Engineer: The target is a bacterial DUF2007 domain-containing protein.

Target sequence: MSDQEAAVAELERVGFRVVRRTSALVFLVHPEYPGLLVRVGTVFVVAERDGVEQARQRLETLDVETLLGRAKEQRTEPME

Starting nanobody, numbered sequentially along the chain: QVKLQQSGGGLVQPGGSLRLSCAASESILSAFTSGWYRQAPGNQRELVATITSGGTTNYADSVKGRFTISRDNAKNTVYLQMNNLEPGDTAVYYCNLSLLVLGGYRIDYWGQGTQVTVSS

This is the structural model for those sequences.
Amino acid sequence: MSDQEAAVAELERVGFRVVRRTSALVFLVHPEYPGLLVRVGTVFVVAERDGVEQARQRLETLDVETLLGRAKEQRTEPME
Amino acid sequence: QVKLQQSGGGLVQPGGSLRLSCAASESILSAFTSGWYRQAPGNQRELVATITSGGTTNYADSVKGRFTISRDNAKNTVYLQMNNLEPGDTAVYYCNLSLLVLGGYRIDYWGQGTQVTVSS
């Protein structure tokens, strides 16, 4: 299993859903983190909001809790 | 692959109401800006309403006060409630999910379109 495949699998395990794949990138979102996009490349995992990078980690050292630490302070607002 | 399935259109008399629905195949709605667009024959597709991931709404001037966009994240569905319909509202209505990506491009998904016809 490549480091990219392992990172995607770990993100999926914690509830991320794949919304787009390209040849080099996988894009994921999570229903509990409105507006958050995670991009898994060949070297880095990058968290973004509104087209702006929020955090990054190398694939082989991915710690989902740490990657999302800042995003947790912007928790899902109550919705219908 | 995310898919959007629309329903709820049809024929209605002026002054009537319809509710359009757009269901996403994945539990992803909260991450996107959701929108409704419409296109009448011979015209360009125009924005009707949007709701951001944070819940902020925006409406075209021609529909303000008559149309309401809403979202139910638990049902993965976006709605357009259309009240006091006028013949000028006749169009194919399309739902859209849009997400801005670093570098300035967008991830977009479009529904198949739903005909709304307002005629006496």

Analyst: The structures are models, and every effect on binding is a prediction drawn from them, not a measurement.

Engineer: Can you say whether the binder attaches better after S27V+Y109M?

Analyst: No, it is predicted to attach far less well. In the starting binder, S27 in CDR1 only grazes target R17 and P31, while Y109 in CDR3 hydrogen-bonds to the backbone of target V19. The mutant has no reliable pose, so I can't tell which mutation does the damage.

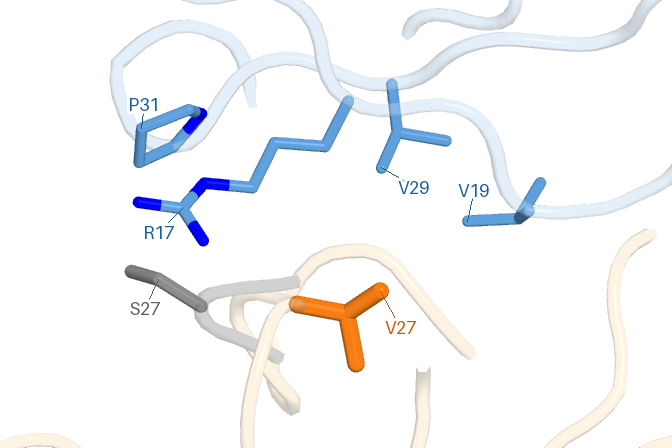
S27V near target R17, V19, V29 and P31, with the old side chain gray, the new one orange and target residues blue. These views use one predicted model apiece and draw its polar contacts as dashes; the text follows the consensus of the predictions, so the two can differ.

Engineer: I'm worried L29F+I107E might wreck binding. Should I be?

Analyst: Yes, binding is predicted to worsen sharply, with no dependable pose. Binder L29 in CDR1 has no lasting contact, but I107 in CDR3 rests against target R20 and F27. A carboxylate may suit that aromatic ring poorly despite the nearby arginine, though L29F could contribute.

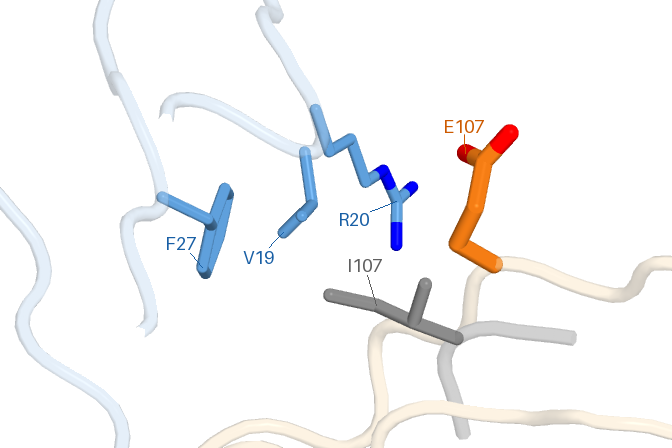
I107E beside target V19, R20 and F27.

Engineer: Classify S53Y as affinity-enhancing, affinity-reducing or neutral.

Analyst: Affinity-enhancing, by prediction. The small CDR2 serine hardly reaches target P34 and G35. Tyrosine lies against both and against target D50, to which it also hydrogen-bonds. A ring with a polar tip seems to suit these loops, supplying both surface contact and a partner for the acid. This becomes the best design so far.

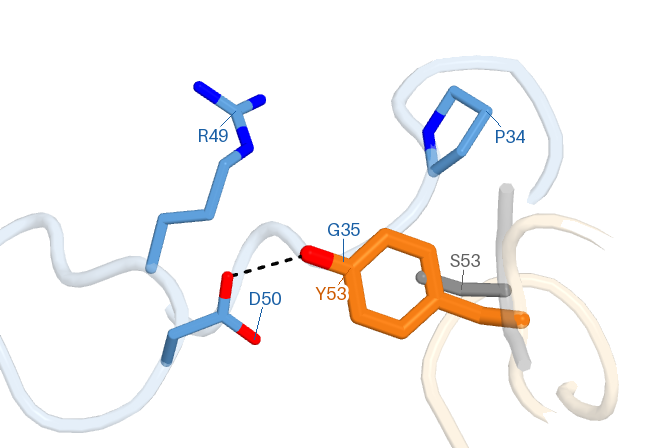
S53Y beside target P34, G35, R49 and D50.

Engineer: Describe how Y53S+L102E binds compared with that design.

Analyst: Far more weakly, the prediction says, and without a trustworthy pose. It gives up the new tyrosine and also CDR3's L102, which packs against target E48 and G51 and makes a backbone hydrogen bond to E48. Placing glutamate next to that acid plausibly adds repulsion.

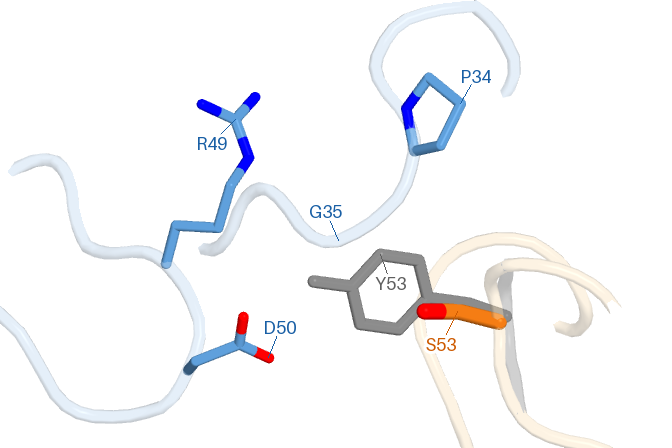
Y53S near target P34, G35, R49 and D50, with the mutant laid onto the earlier pose.

Engineer: Does Y53S+V101I bind less well than the best design so far?

Analyst: Yes, less well in the model. In CDR3, isoleucine touches target F27 and L37 as valine does, although neighbouring L102 loses its packing on target E48 and G51. Serine again only brushes target P34 and G35 and loses D50. Undoing the tyrosine's gain probably explains at least part of the drop.

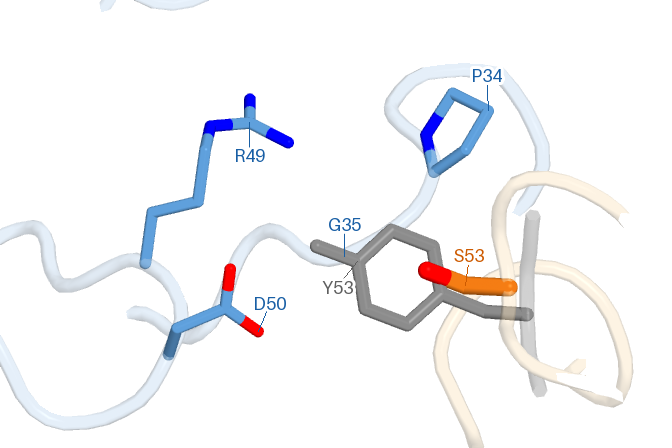
Y53S beside target P34, G35, R49 and D50.

Engineer: How does A31L alter the way the binder recognises the target?

Analyst: Predicted recognition worsens greatly. The CDR1 alanine sits against target V29, and leucine extends that contact to H30 and P31. Binder I107 also gains target L37. But binder I28 loses target V29, and binder S30 loses hydrogen bonds to the backbone of target P31 and G35. The extra bulk seems to dislodge its neighbours.

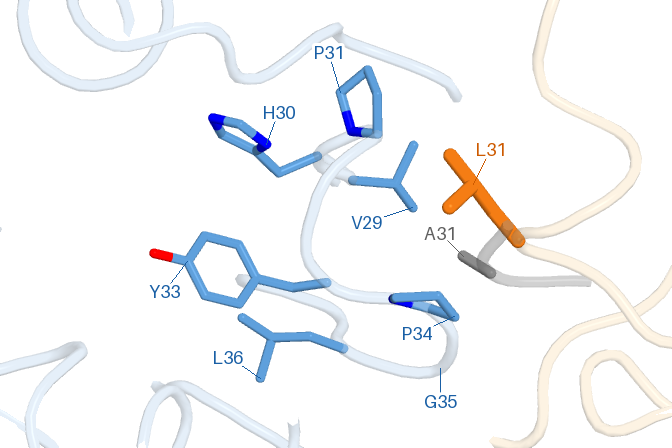
A31L among target V29, H30, P31 and P34.

Engineer: Does the binder attach better after Y53E?

Analyst: No, it is expected to attach much less well. The tyrosine's contacts with target P34, G35 and D50 vanish. The glutamate forms a salt bridge with target R20, but in a different pose. I infer that an acid is unwelcome near D50, and the new bridge doesn't make up for it.

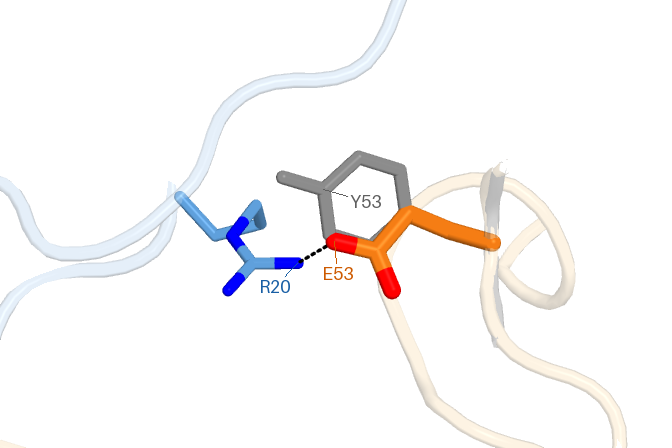
Y53E with target R20, the old binder laid onto the new pose.

Engineer: Should I worry that S30M+Y53D might wreck binding?

Analyst: Yes, predicted binding falls steeply. Methionine touches target P31 and P34 but loses serine's hydrogen bonds to the target backbone. Aspartate contacts target G35 and hydrogen-bonds to its backbone, yet brings negative charge close to target D50, where tyrosine offers a hydrogen bond. Either change could be costly.

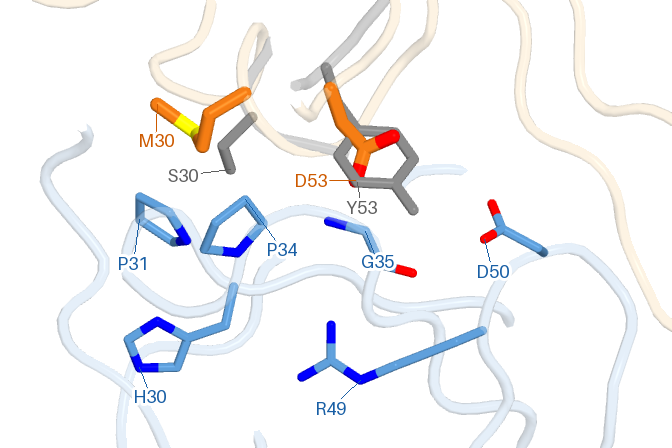
S30M+Y53D near target H30, P31, P34, G35 and D50.

Engineer: Is V101P+I107N affinity-enhancing, affinity-reducing or neutral?

Analyst: Strongly affinity-reducing in the prediction, with no credible pose. Binder V101 covers target F27 and L37, and I107 covers target R20 and F27. Proline may distort CDR3, while asparagine removes hydrophobic surface, so both contacts with F27 are plausibly disturbed at once.

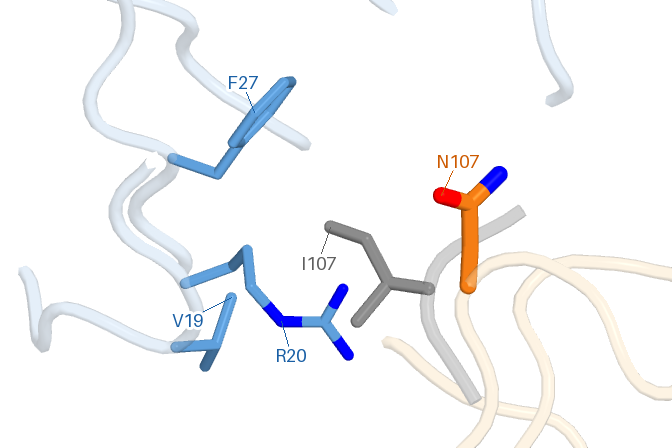
I107N near target V19, R20 and F27, with the mutant laid onto the earlier pose.

Engineer: Describe how S30N+Y105F binds relative to the best design so far.

Analyst: It is predicted to bind about the same. Asparagine keeps the hydrogen bonds to target P31 and G35, drops the one to H30 and adds contact with P34, so a small polar substitute appears tolerable. In CDR3, Y105 has no stable contact and phenylalanine only skims target F27. Binder L102 loses its packing on target E48. Neither mutation is kept.

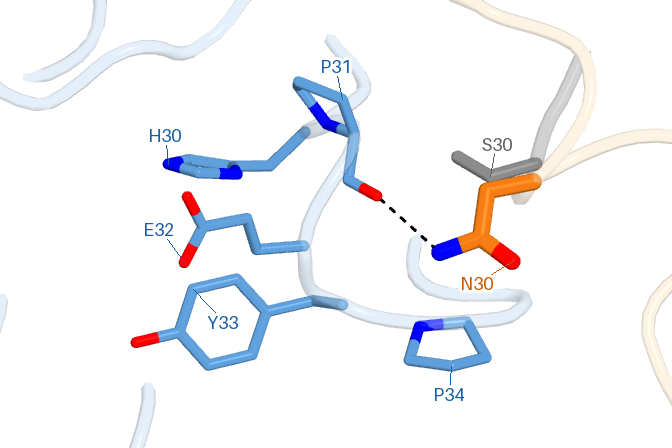
S30N beside target H30, P31, E32, Y33 and P34.

Engineer: Does A31T+Y109W bind less well?

Analyst: No, about as well in the model. Threonine meets target V29 as alanine does. Tryptophan stays against target V19 and trades the hydrogen bond there for packing on R20. Binder S30, L99 and L102 lose contacts with target G35, L37 and G51 respectively. Gains and losses may cancel, and the pair is not carried forward.

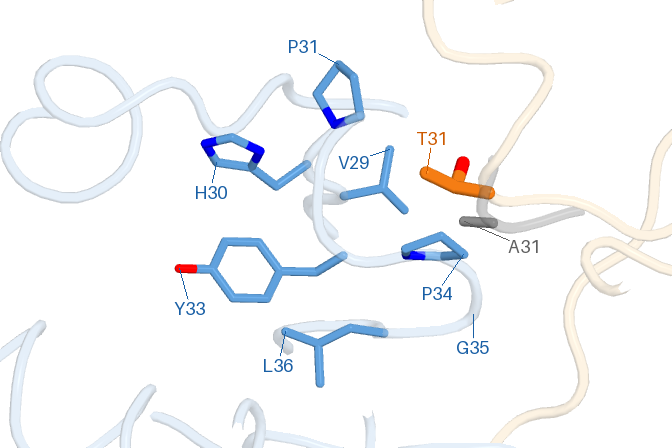
A31T among target V29, H30, P31 and P34.

Engineer: How does S27E+Y109H alter recognition?

Analyst: Predicted recognition improves. Where serine scarcely reaches, glutamate forms a salt bridge with target R17 and rests on target P31. Histidine retains the hydrogen bond to target V19's backbone, though not tyrosine's packing. The added charge pair is an appealing explanation, but the mutations arrive together. Both join Y53 in the best design so far.

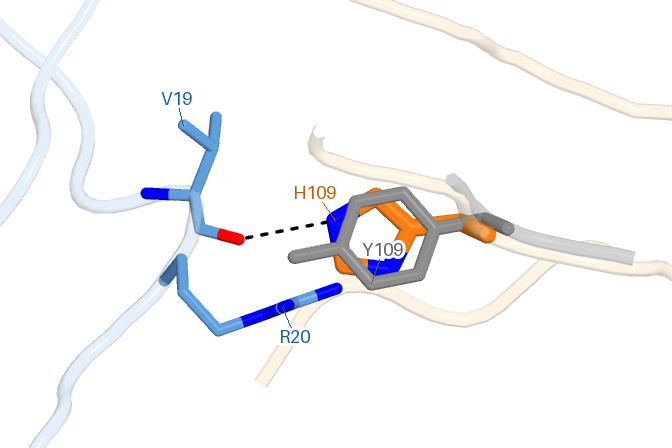
Y109H beside target V19 and R20.

Engineer: Can you say whether S30F+I107L makes it attach better?

Analyst: No, modelled attachment is far poorer. Leucine preserves the contacts with target R20 and F27. Phenylalanine lies against target V29, H30 and P31 but forfeits serine's hydrogen bonds. Binder E27 gains a backbone bond to target R17 while losing P31, and I28 loses target R17 and V29. That suggests crowding in CDR1, without clearing I107L.

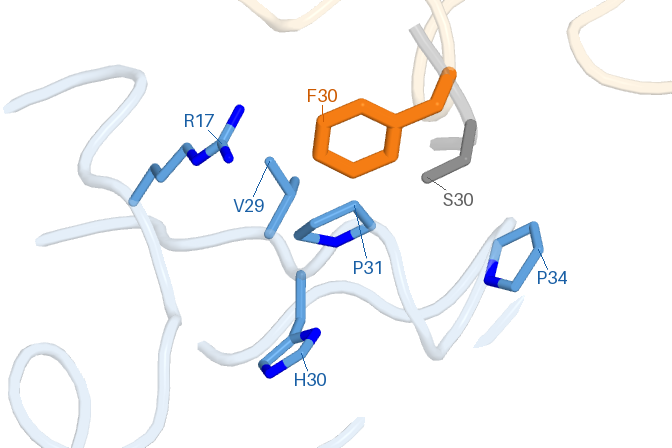
S30F among target R17, V29, H30, P31 and P34.

Engineer: I'm worried about V101I+L102D. Should I be?

Analyst: Yes, binding is predicted to be much worse. Isoleucine again keeps target F27 and L37. Aspartate holds the backbone hydrogen bond to target E48, but loses leucine's packing on E48 and G51 and puts like charges close together. As with L102E, an acid here looks unfavourable, though neither appears alone.

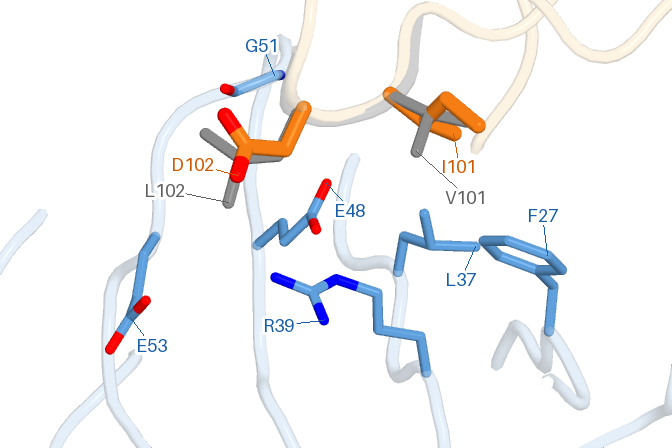
V101I+L102D near target F27, L37, E48 and G51.

Engineer: How would you classify E27L's effect on affinity?

Analyst: Affinity-reducing, according to the model. Leucine still touches target R17 but cannot form the salt bridge, and both it and binder S30 lose their packing on target P31. This single change supports the value of glutamate here, since hydrophobic contact with the arginine seems an inadequate substitute.

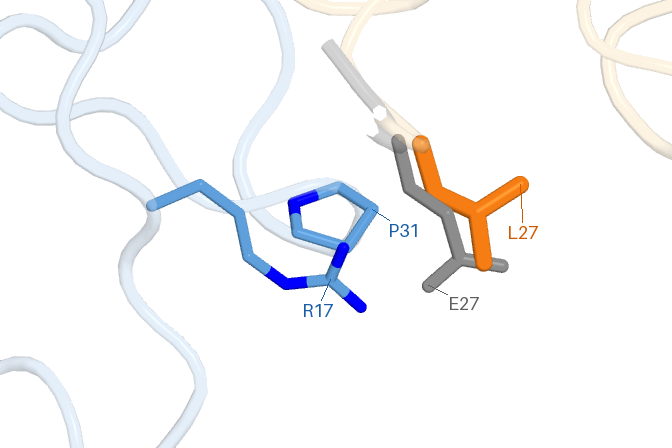
E27L beside target R17 and P31.

Engineer: Describe how E27Q+S30R binds compared with the best design so far.

Analyst: More weakly, by prediction. Glutamine has glutamate's shape without its charge, and makes only faint contact with target R17 and P31. Arginine keeps the backbone bond to target G35 and touches P34, but loses serine's hydrogen bond and packing at P31. Both losses may matter.

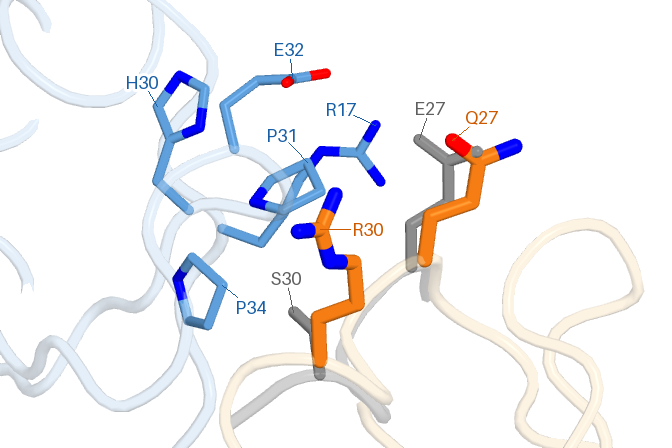
E27Q+S30R near target R17, H30, P31, E32 and P34.

Engineer: Does L100D bind less well?

Analyst: Yes, far less well in the prediction. This CDR3 leucine lies against target D50 and G51, whereas aspartate finds no lasting contact. The pose shifts, with binder I28 losing target R17 and L102 losing target G51. Lost packing and repulsion from D50 are both plausible causes.

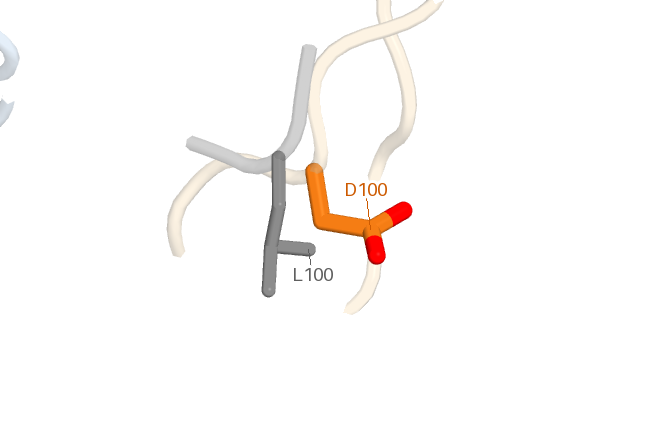
L100D, with the old binder laid onto the new pose and no target residue close enough to draw.

Engineer: What does E27G+A31L do to recognition?

Analyst: Computed recognition worsens greatly. Glycine gives up the contacts with target R17 and P31. Leucine spreads from target V29 onto H30, P31 and P34, but the pose moves. Binder S30 loses its packing on target P31 and its bond to G35, and L99 loses target L37. This echoes A31L alone, now with a salt bridge missing too.

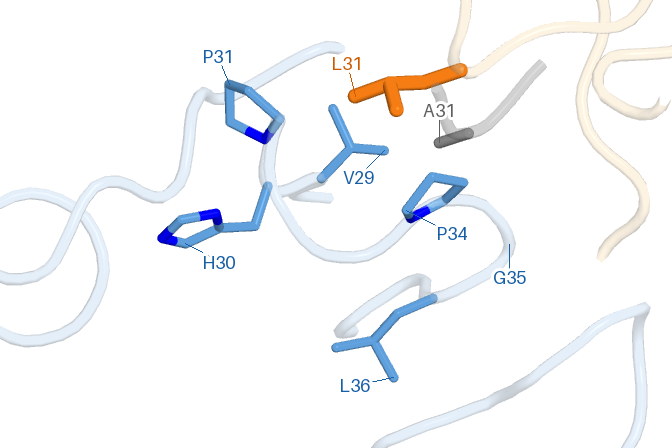
A31L among target V29, H30, P31 and P34.

Engineer: Does the binder attach better after S30V+D108Y?

Analyst: No, it is predicted to attach less well. Valine touches target P31 and P34 and keeps the backbone bond to G35, but has no hydroxyl and loses the hydrogen bond to P31. In CDR3, D108 makes a backbone hydrogen bond to target R20, which tyrosine only grazes. I can't apportion the decline between them.

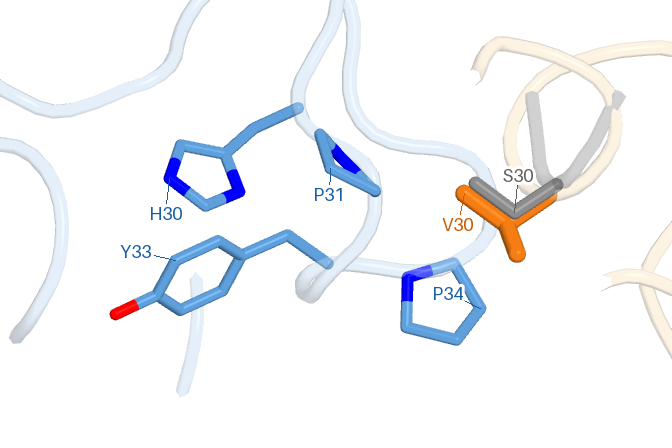
S30V beside target H30, P31, Y33 and P34.

Engineer: Which design comes out best overall?

Analyst: The one carrying S27E+S53Y+Y109H. It is predicted to bind far better than the starting nanobody, with moderate confidence in the modelled interface.

Final sequence: QVKLQQSGGGLVQPGGSLRLSCAASEEILSAFTSGWYRQAPGNQRELVATITYGGTTNYADSVKGRFTISRDNAKNTVYLQMNNLEPGDTAVYYCNLSLLVLGGYRIDHWGQGTQVTVSS

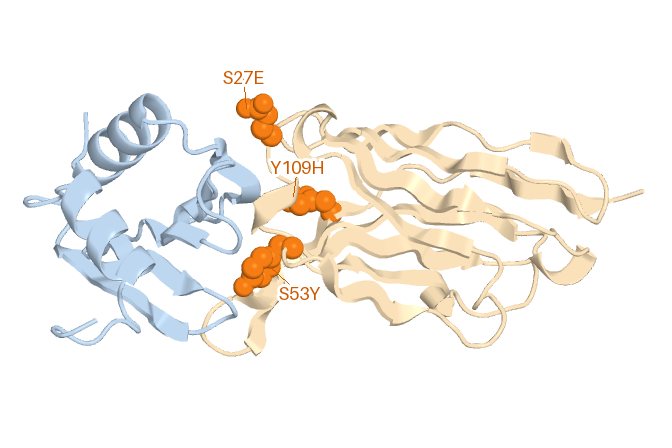
The final complex, with the target pale blue, the binder pale orange and side chains that differ from the start as orange spheres.

Engineer: What does this target want from a binder?

Analyst: The predictions favour hydrophobic side chains against its strands: binder V2, I28 and F32 on target V19, and L99, V101 and I107 across target L37 and F27. They favour acids facing target R17, supplied by binder E26 and E27. Near target E48, D50 and G51 they prefer uncharged partners, namely leucines at binder positions 100 and 102 and a tyrosine at 53 that can pack and hydrogen-bond.

CDR1 seems to need a small polar residue at 30, bonding to target P31's backbone, and a small one at 31 against target V29. Binder D108 and H109 add hydrogen bonds to target R20 and V19, though tryptophan at 109 appears tolerable.

The predictions argue against acids at binder positions 53, 100 and 102, bulk at 30 and 31, polar replacements at 107, and losing the charge at 27. The evidence is firmest at 27, 31, 53 and 100, where single mutations isolate the effect.